# Reshaping a minibinder for a holo-ACP synthase

The target is the malonate decarboxylase-specific holo-ACP synthase from Mycolicibacterium.

Target sequence: MSTTYVPLTLGELVAHLRELGDAPVRGLSGNVHSHRAFYDRSATEPTDDVRNGAWLAEAYSAEIDTPLPGYGGGQYRVSADKVVYYARYGHDGPVIIGFERAADGVHELVLLDDRYRL

Starting binder sequence: QSLFESHKETLELLVESFKILAKNNLKKEFDILMEAYKIFVDQYDKTEKFLTKEERDIADELFDEIAKIIDGFQ

Computed backbone of the complex, before any changes:
Amino acid sequence: MSTTYVPLTLGELVAHLRELGDAPVRGLSGNVHSHRAFYDRSATEPTDDVRNGAWLAEAYSAEIDTPLPGYGGGQYRVSADKVVYYARYGHDGPVIIGFERAADGVHELVLLDDRYRL
Amino acid sequence: QSLFESHKETLELLVESFKILAKNNLKKEFDILMEAYKIFVDQYDKTEKFLTKEERDIADELFDEIAKIIDGFQ
């Protein structure tokens, strides 16, 4: 049976962050943008900051279904049901498959770059 | 011509095409190019695994440039 890593949707990411509560999480900005300017894809901006899970969940939740500026005077909305990429604006990046607690007690992202599973 | 060279040439053409359409405020044509771009990206995603990291990094810079042009189009 092949091993399958299930990429988190934005909604699933929020749910995991809520479960973490006051626990510190490194690497999540709380900011969502399009993935390579594809408005039917989502990405979260990478950071080195540490923030608690509940704060991050609230920040991401506030962006879901909120109109964002698109090209040519248009708007788009971020959906909870879409996979969220871990990528700088304009760039590709891995998907998020979970969290693991580091030795210092801070939760780190578990990332999968499915482009290179071979 | 390699797979990467083909992708790079296509991305370079897309950059120049998006620039021209945005500079001239050609919204209808820009929408059409967006559809072609989506088709290309689907093909790129399916074949990206055959590229080296260095090749993908070069392509990512072109994708970033395209994204900036798209988001800058008023």

Every structure and binding outcome described here comes from computation, not experiment.

## Step 1: K27R, D71E and Q74S

The predicted affinity of the K27R, D71E and Q74S variant is lower than that of its parent, the starting design. In the parent, binder Lys27 rests against target Gly72, binder Asp71 hydrogen-bonds to target Tyr39 and Tyr89, and binder Gln74 pairs backbones with target Gly73. The variant cannot be placed reliably, so the cause stays open and the parent is kept.

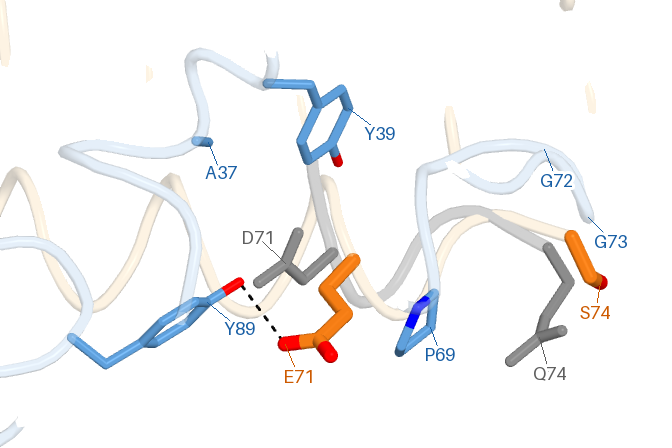
D71E and Q74S near target Tyr39, Gly73 and Tyr89, with old side chains in gray, new ones in orange and target residues in blue. The close-ups each come from a single predicted structure, whose polar contacts are dashed; only those that persist from model to model count as bonds in the text.

## Step 2: K27Y and D71N

Put simply, K27Y and D71N are predicted to leave the binder sticking about as tightly as before. Tyrosine puts a ring where lysine met target Gly72, while asparagine removes the charge facing target Tyr39 and Tyr89 but can still form hydrogen bonds. The new contacts are uncertain, and the parent stays.

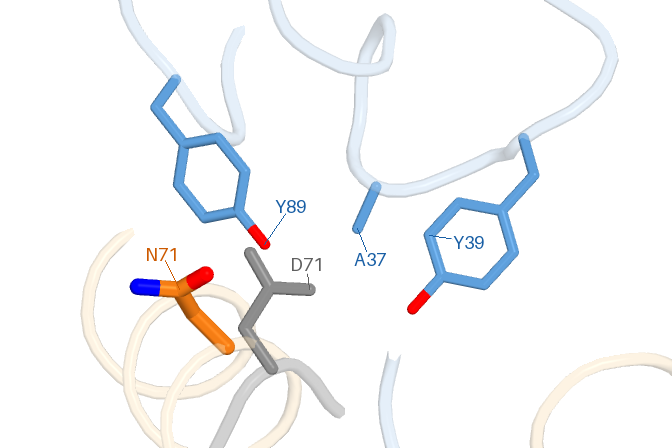
D71N beside target Ala37, Tyr39 and Tyr89.

## Step 3: K38E and F73Y

With K38E and F73Y in place, the modelled binder engages the target better than the parent does. On binder helix 2, Glu38 keeps the lysine's packing against target Phe38 and adds a salt bridge to target Arg41, despite the negative charge of target Asp40 nearby. In the binder's terminal loop, Tyr73 preserves the packing on target Tyr71 and Gly72 and the backbone hydrogen bond to the latter.

Other contacts shift: binder Val41 now meets target Arg36, while binder Asp60 loses its salt bridge to that arginine. The new charge pair is a plausible source of the gain, but neither substitution is isolated. This variant becomes the parent.

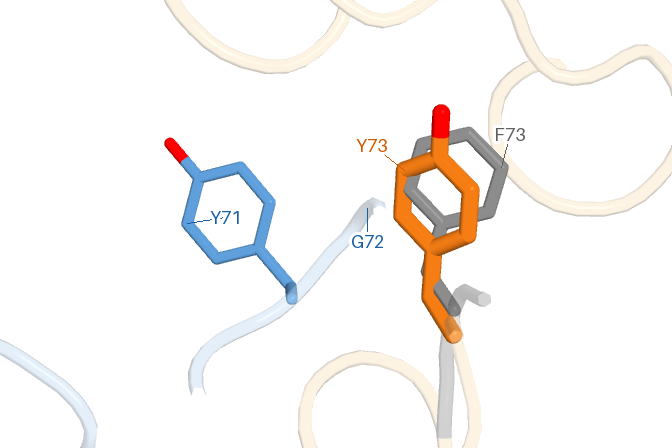
F73Y beside target Tyr71 and Gly72.

## Step 4: F30L, V41T and F63M

Relative to the parent, F30L, V41T and F63M are predicted to strongly disfavor complex formation. Before the change, binder Phe30 lies against target Tyr71, binder Val41 against target Arg36 and Phe38, and binder Phe63 only grazes target Arg36 and Gly90. Removing aromatic rings and putting a hydroxyl at a packing position may erode the nonpolar interface, though no dependable structure confirms this. All three are dropped.

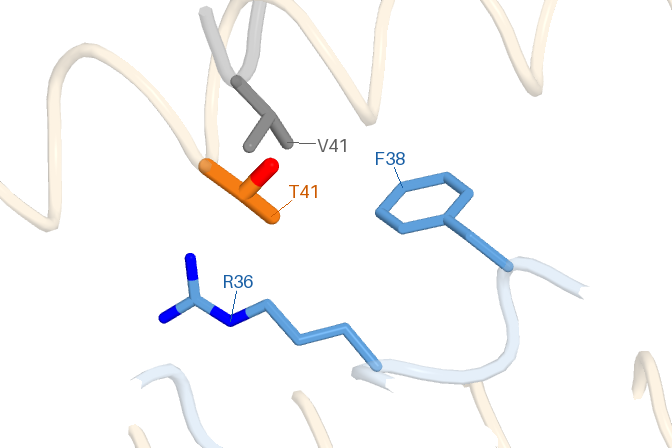
V41T next to target Arg36 and Phe38.

## Step 5: M34D and V41L

Given M34D and V41L, the variant is expected to fall far short of the parent in binding. Binder Met34, on helix 2, touches the rings of target Phe38 and Tyr71, a setting that probably suits a short, charged aspartate poorly. Leucine adds bulk where binder Val41 meets target Arg36 and Phe38. The variant's placement is unresolved, either change could contribute, and neither is kept.

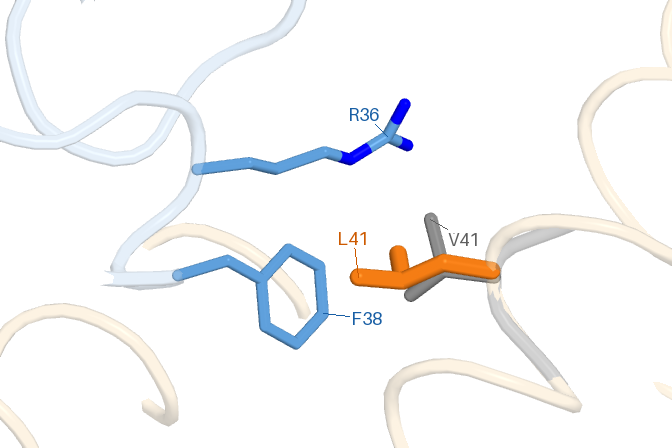
V41L overlaid on the parent's pose, with target Arg36 and Phe38.

## Step 6: I70T and Y73I

The computed affinity of the I70T and Y73I variant is far lower than the parent's. Binder Ile70, on helix 3, sits against target Ala37 and Tyr71, and binder Tyr73 leans on the same target tyrosine. A smaller, polar threonine and the loss of a ring may leave this patch poorly covered, although the new arrangement is uncertain. The parent stands.

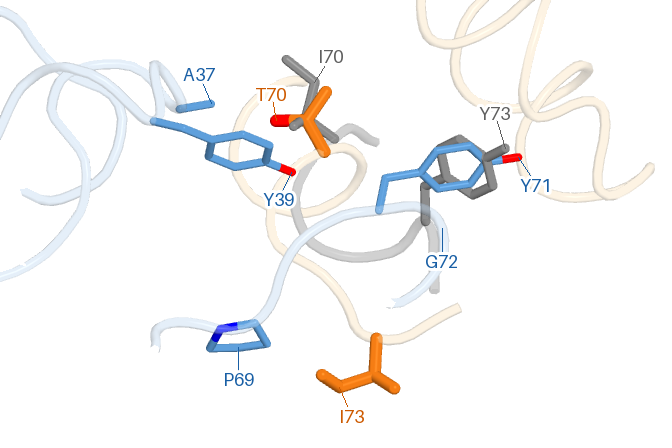
I70T and Y73I near target Ala37, Tyr71 and Gly72.

## Step 7: D31P and E48F

In short, D31P and E48F leave the binder's predicted grip about unchanged. Binder Asp31 hydrogen-bonds to target Tyr71, whereas proline, usually awkward within a helix, makes no lasting contact. At binder position 48, phenylalanine trades a salt bridge with target Arg115 for packing against target Arg115 and Tyr116. Hydrogen bonds also appear elsewhere, including from binder Tyr37 to the backbone of target Arg36. Gains and losses may cancel, and the parent is retained.

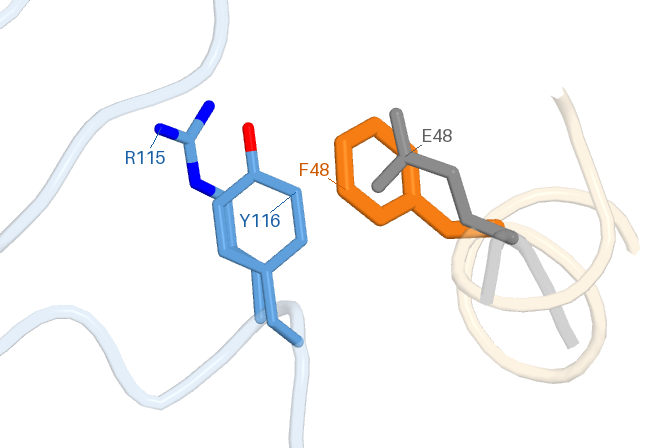
E48F beside target Arg115 and Tyr116.

## Step 8: V41M

With V41M in place, predicted engagement of the target is worse than the parent's. The compact binder Val41 fits against target Arg36 and Phe38. Methionine is also nonpolar but longer, so crowding is a reasonable guess in the absence of a trustworthy pose. Valine stays.

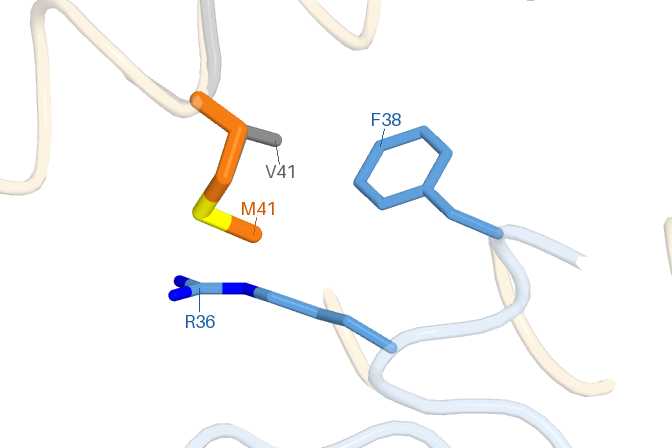
V41M superimposed on the parent's pose, with target Arg36 and Phe38.

## Step 9: V41L

Compared with the parent, V41L alone is predicted to disfavor complex formation, and it is discarded. Its contacts cannot be assigned, but as with methionine, the result suggests little spare room by target Arg36 and Phe38. The loss is milder than in step 5, implying that M34D adds a penalty there.

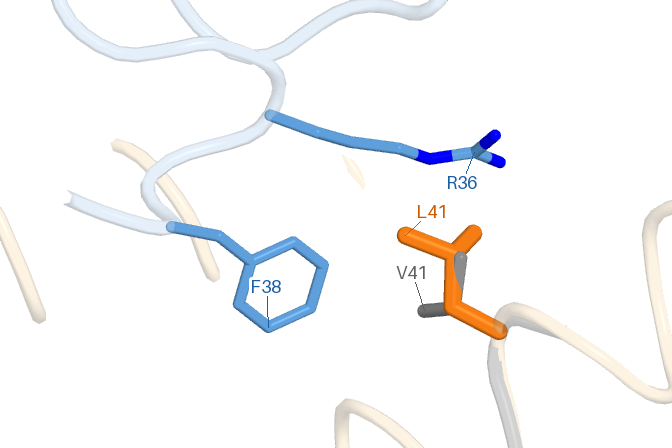
V41L laid onto the parent's pose, near target Arg36 and Phe38.

## Step 10: Y73S

Given Y73S, binding is expected to fall short of the parent's. Binder Tyr73 supplies both ring packing against target Tyr71 and Gly72 and a backbone hydrogen bond. Serine could in principle keep that bond, so the missing ring is the likelier cause, though the variant has no clear docking geometry. Tyrosine remains.

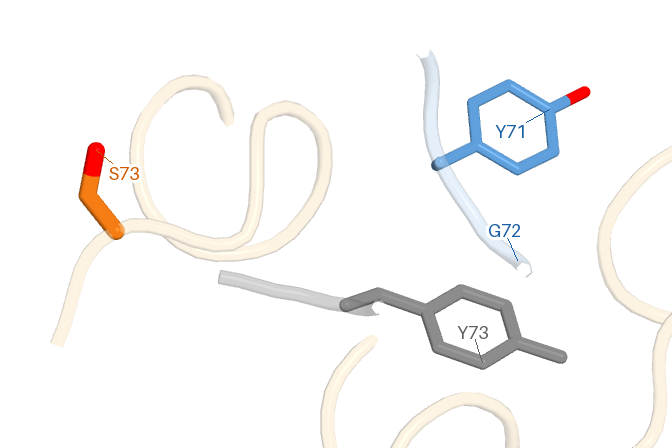
Y73S overlaid on the parent's pose, with target Tyr71 and Gly72.

## Step 11: F30Y and E38K

The F30Y and E38K variant has a lower predicted affinity than the parent. F30Y adds a hydroxyl to the ring touching target Tyr71, and E38K restores a positive charge where glutamate paired with target Arg41. Losing that pairing would fit step 3, but the changes are again combined and the new contacts unknown. Neither is carried forward.

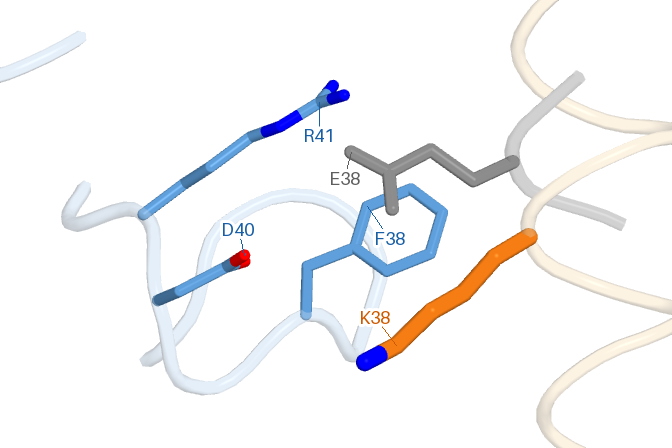
E38K among target Phe38, Asp40 and Arg41.

## Step 12: E48T

Put simply, E48T is predicted to make the binder stick more tightly. Near the end of binder helix 2, Glu48 forms a salt bridge with target Arg115; Thr48 instead hydrogen-bonds to that residue's backbone. Exposed salt bridges between flexible side chains often contribute little, so a short side chain holding the main chain may be the better anchor. Removing a negative charge may also help, since in the starting design it lies near target Asp92. E48T joins the parent.

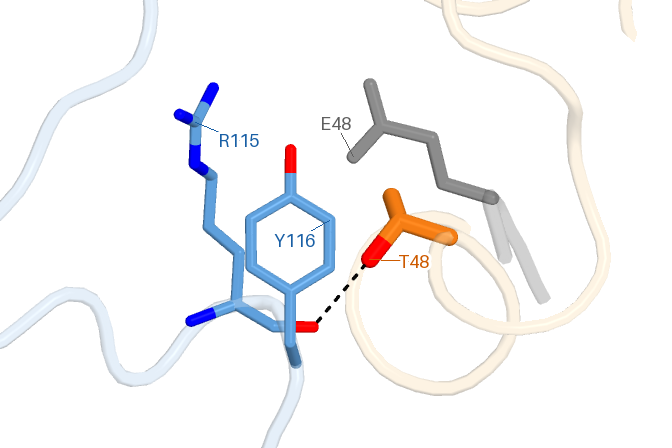
E48T next to target Arg115 and Tyr116.

## Step 13: A36N, T52S and R56V

With A36N, T52S and R56V in place, the modelled binder engages the target far better than the parent does. Binder position 36 has no steady contact before or after. In the loop between binder helices 2 and 3, Ser52 brushes target Tyr116 and Arg117, where threonine made no lasting contact. On helix 3, binder Val56 gives up the arginine's hydrogen bond to target Tyr116 but still packs against it.

Neighboring residues gain contacts: binder Leu51 forms a backbone hydrogen bond with target Arg117, binder Lys53 meets target Tyr116, and binder Thr48 settles against target Arg115. Smaller side chains may let the target's C-terminal tail lie closer, though no single substitution can be credited. All three enter the parent.

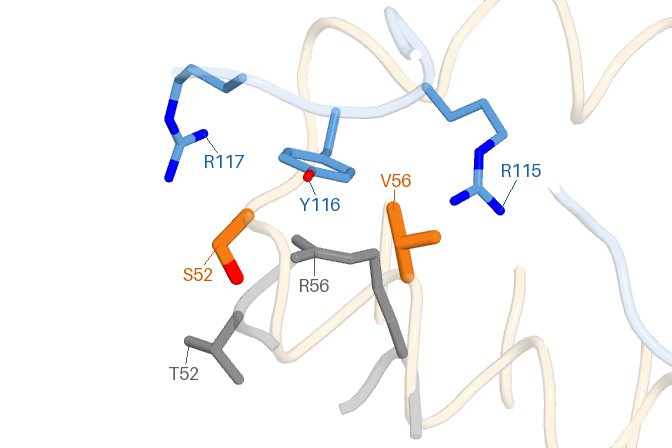
R56V and T52S alongside target Arg115, Tyr116 and Arg117.

## Step 14: T48E and Y73F

Relative to the parent, T48E and Y73F are computed to disfavor complex formation sharply. Both restore starting residues, removing the threonine that bonds to the backbone of target Arg115 and the hydroxyl from the ring beside target Tyr71. Step 12 makes T48E a suspect, but no reliable complex emerges and Y73F may also matter. The parent is unchanged.

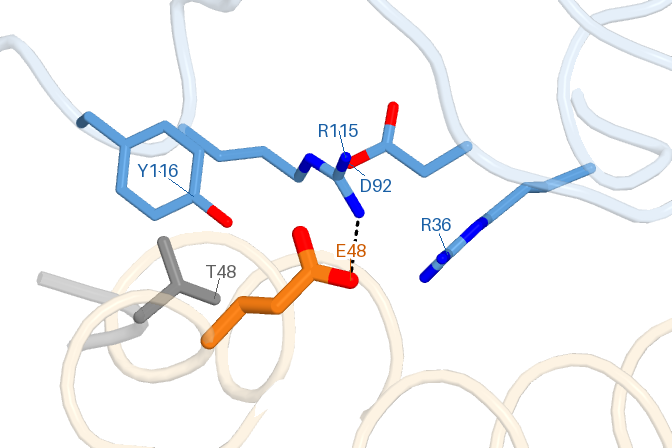
T48E with target Arg36, Asp92, Arg115 and Tyr116.

## Step 15: K27Y, E35D and D71N

Given K27Y, E35D and D71N, the variant is expected to bind far more weakly than the parent. Binder Tyr27 touches target Tyr71 but loses the lysine's contact with target Gly72, and binder position 35 still has no steady partner. Binder Asn71 keeps the hydrogen bond to target Tyr89 but not to target Tyr39. Target Arg41 also switches its salt bridge from binder Glu38 to binder Asp45.

K27Y and D71N together are roughly neutral in step 2, so E35D or the changed background may account for the difference. None is kept.

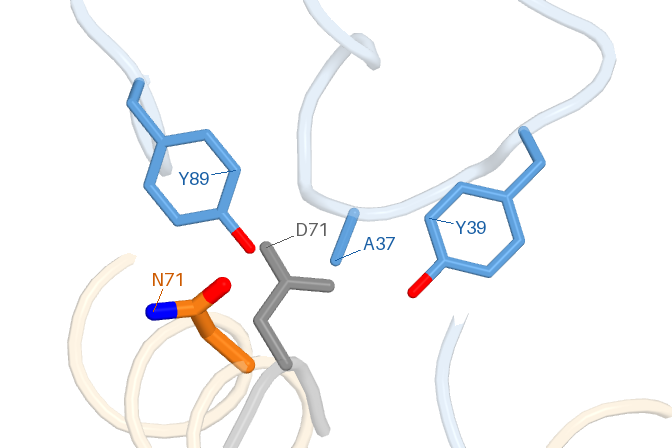
D71N near target Ala37, Tyr39 and Tyr89.

## Step 16: D45Y and D60T

The predicted affinity of the D45Y and D60T variant is far below the parent's. Binder Asp45 forms a salt bridge with target Arg36, and binder Asp60 hydrogen-bonds to target His91 and the backbone of target Asp92. Neutral replacements probably disrupt this polar network, although the variant's pose is too uncertain to show how. Both aspartates stay.

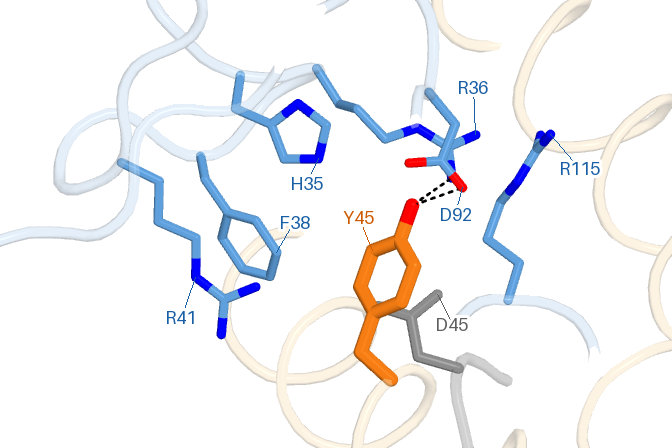
D45Y amid target Arg36, Phe38, Arg41 and Asp92.

## Step 17: D71N

On its own, D71N is predicted to make the binder stick less tightly. Binder Asn71, on helix 3, still rests against target Tyr89, but the aspartate's hydrogen bonds to target Tyr39 and Tyr89 are gone. A carboxylate generally accepts hydrogen bonds from tyrosine more strongly than an amide does, which may explain the loss, though step 2 suggests the cost depends on context. The parent is kept.

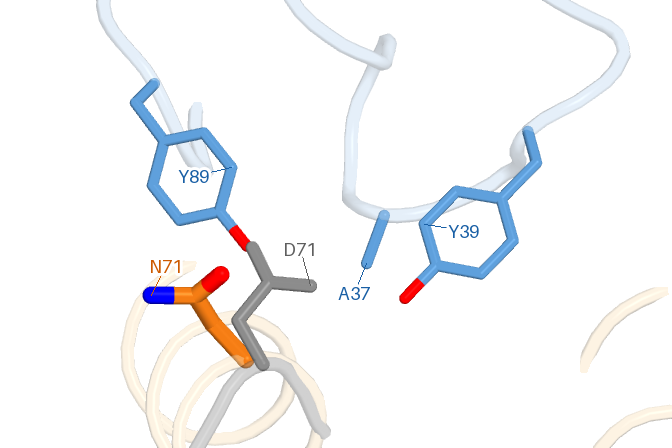
D71N with target Ala37, Tyr39 and Tyr89.

## The resulting design

The best design is the one from step 13. It carries A36N, K38E, E48T, T52S, R56V and F73Y, has a confidently modelled interface, and is predicted to bind far better than the start.

Final binder sequence: QSLFESHKETLELLVESFKILAKNNLKKEFDILMENYEIFVDQYDKTTKFLSKEEVDIADELFDEIAKIIDGYQ

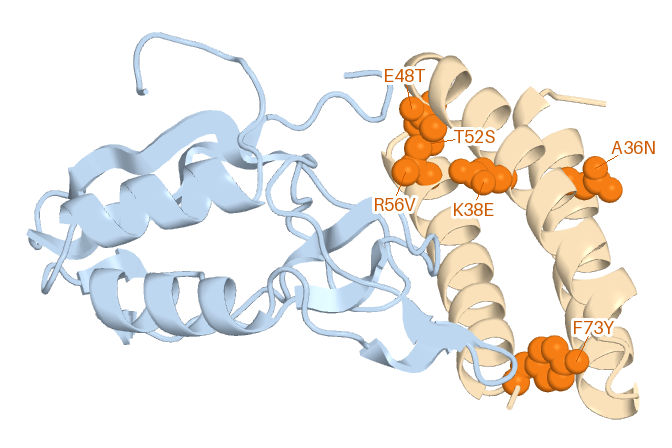
The whole final complex, with the target in pale blue, the binder in pale orange and side chains that differ from the start as orange spheres.

## What this target wants from a binder

The predictions favor nonpolar cover for the target's aromatic rings. Binder Phe30, Met34, Ile70 and an aromatic residue at 73 gather around target Tyr71, while binder Tyr37 and a compact Val41 meet target Phe38.

Around that packing, they favor acidic binder side chains: Glu38 and Asp42 for target Arg41, Asp45 for target Arg36, Asp60 for target His91, and Asp71 for target Tyr39 and Tyr89. Along the target's tail, they favor threonine at binder position 48 and the small Ser52 and Val56, which arrive together with Asn36 and accompany new backbone pairing.

The evidence is most direct at binder positions 41, 48, 71 and 73, where single substitutions are compared; the rest relies on grouped changes or modelled contacts. The predictions argue against enlarging Val41, returning glutamate to 48, swapping Asp71 for asparagine or removing the ring at 73, and, less directly, against placing aspartate at 34 or neutralizing Asp45 and Asp60 together.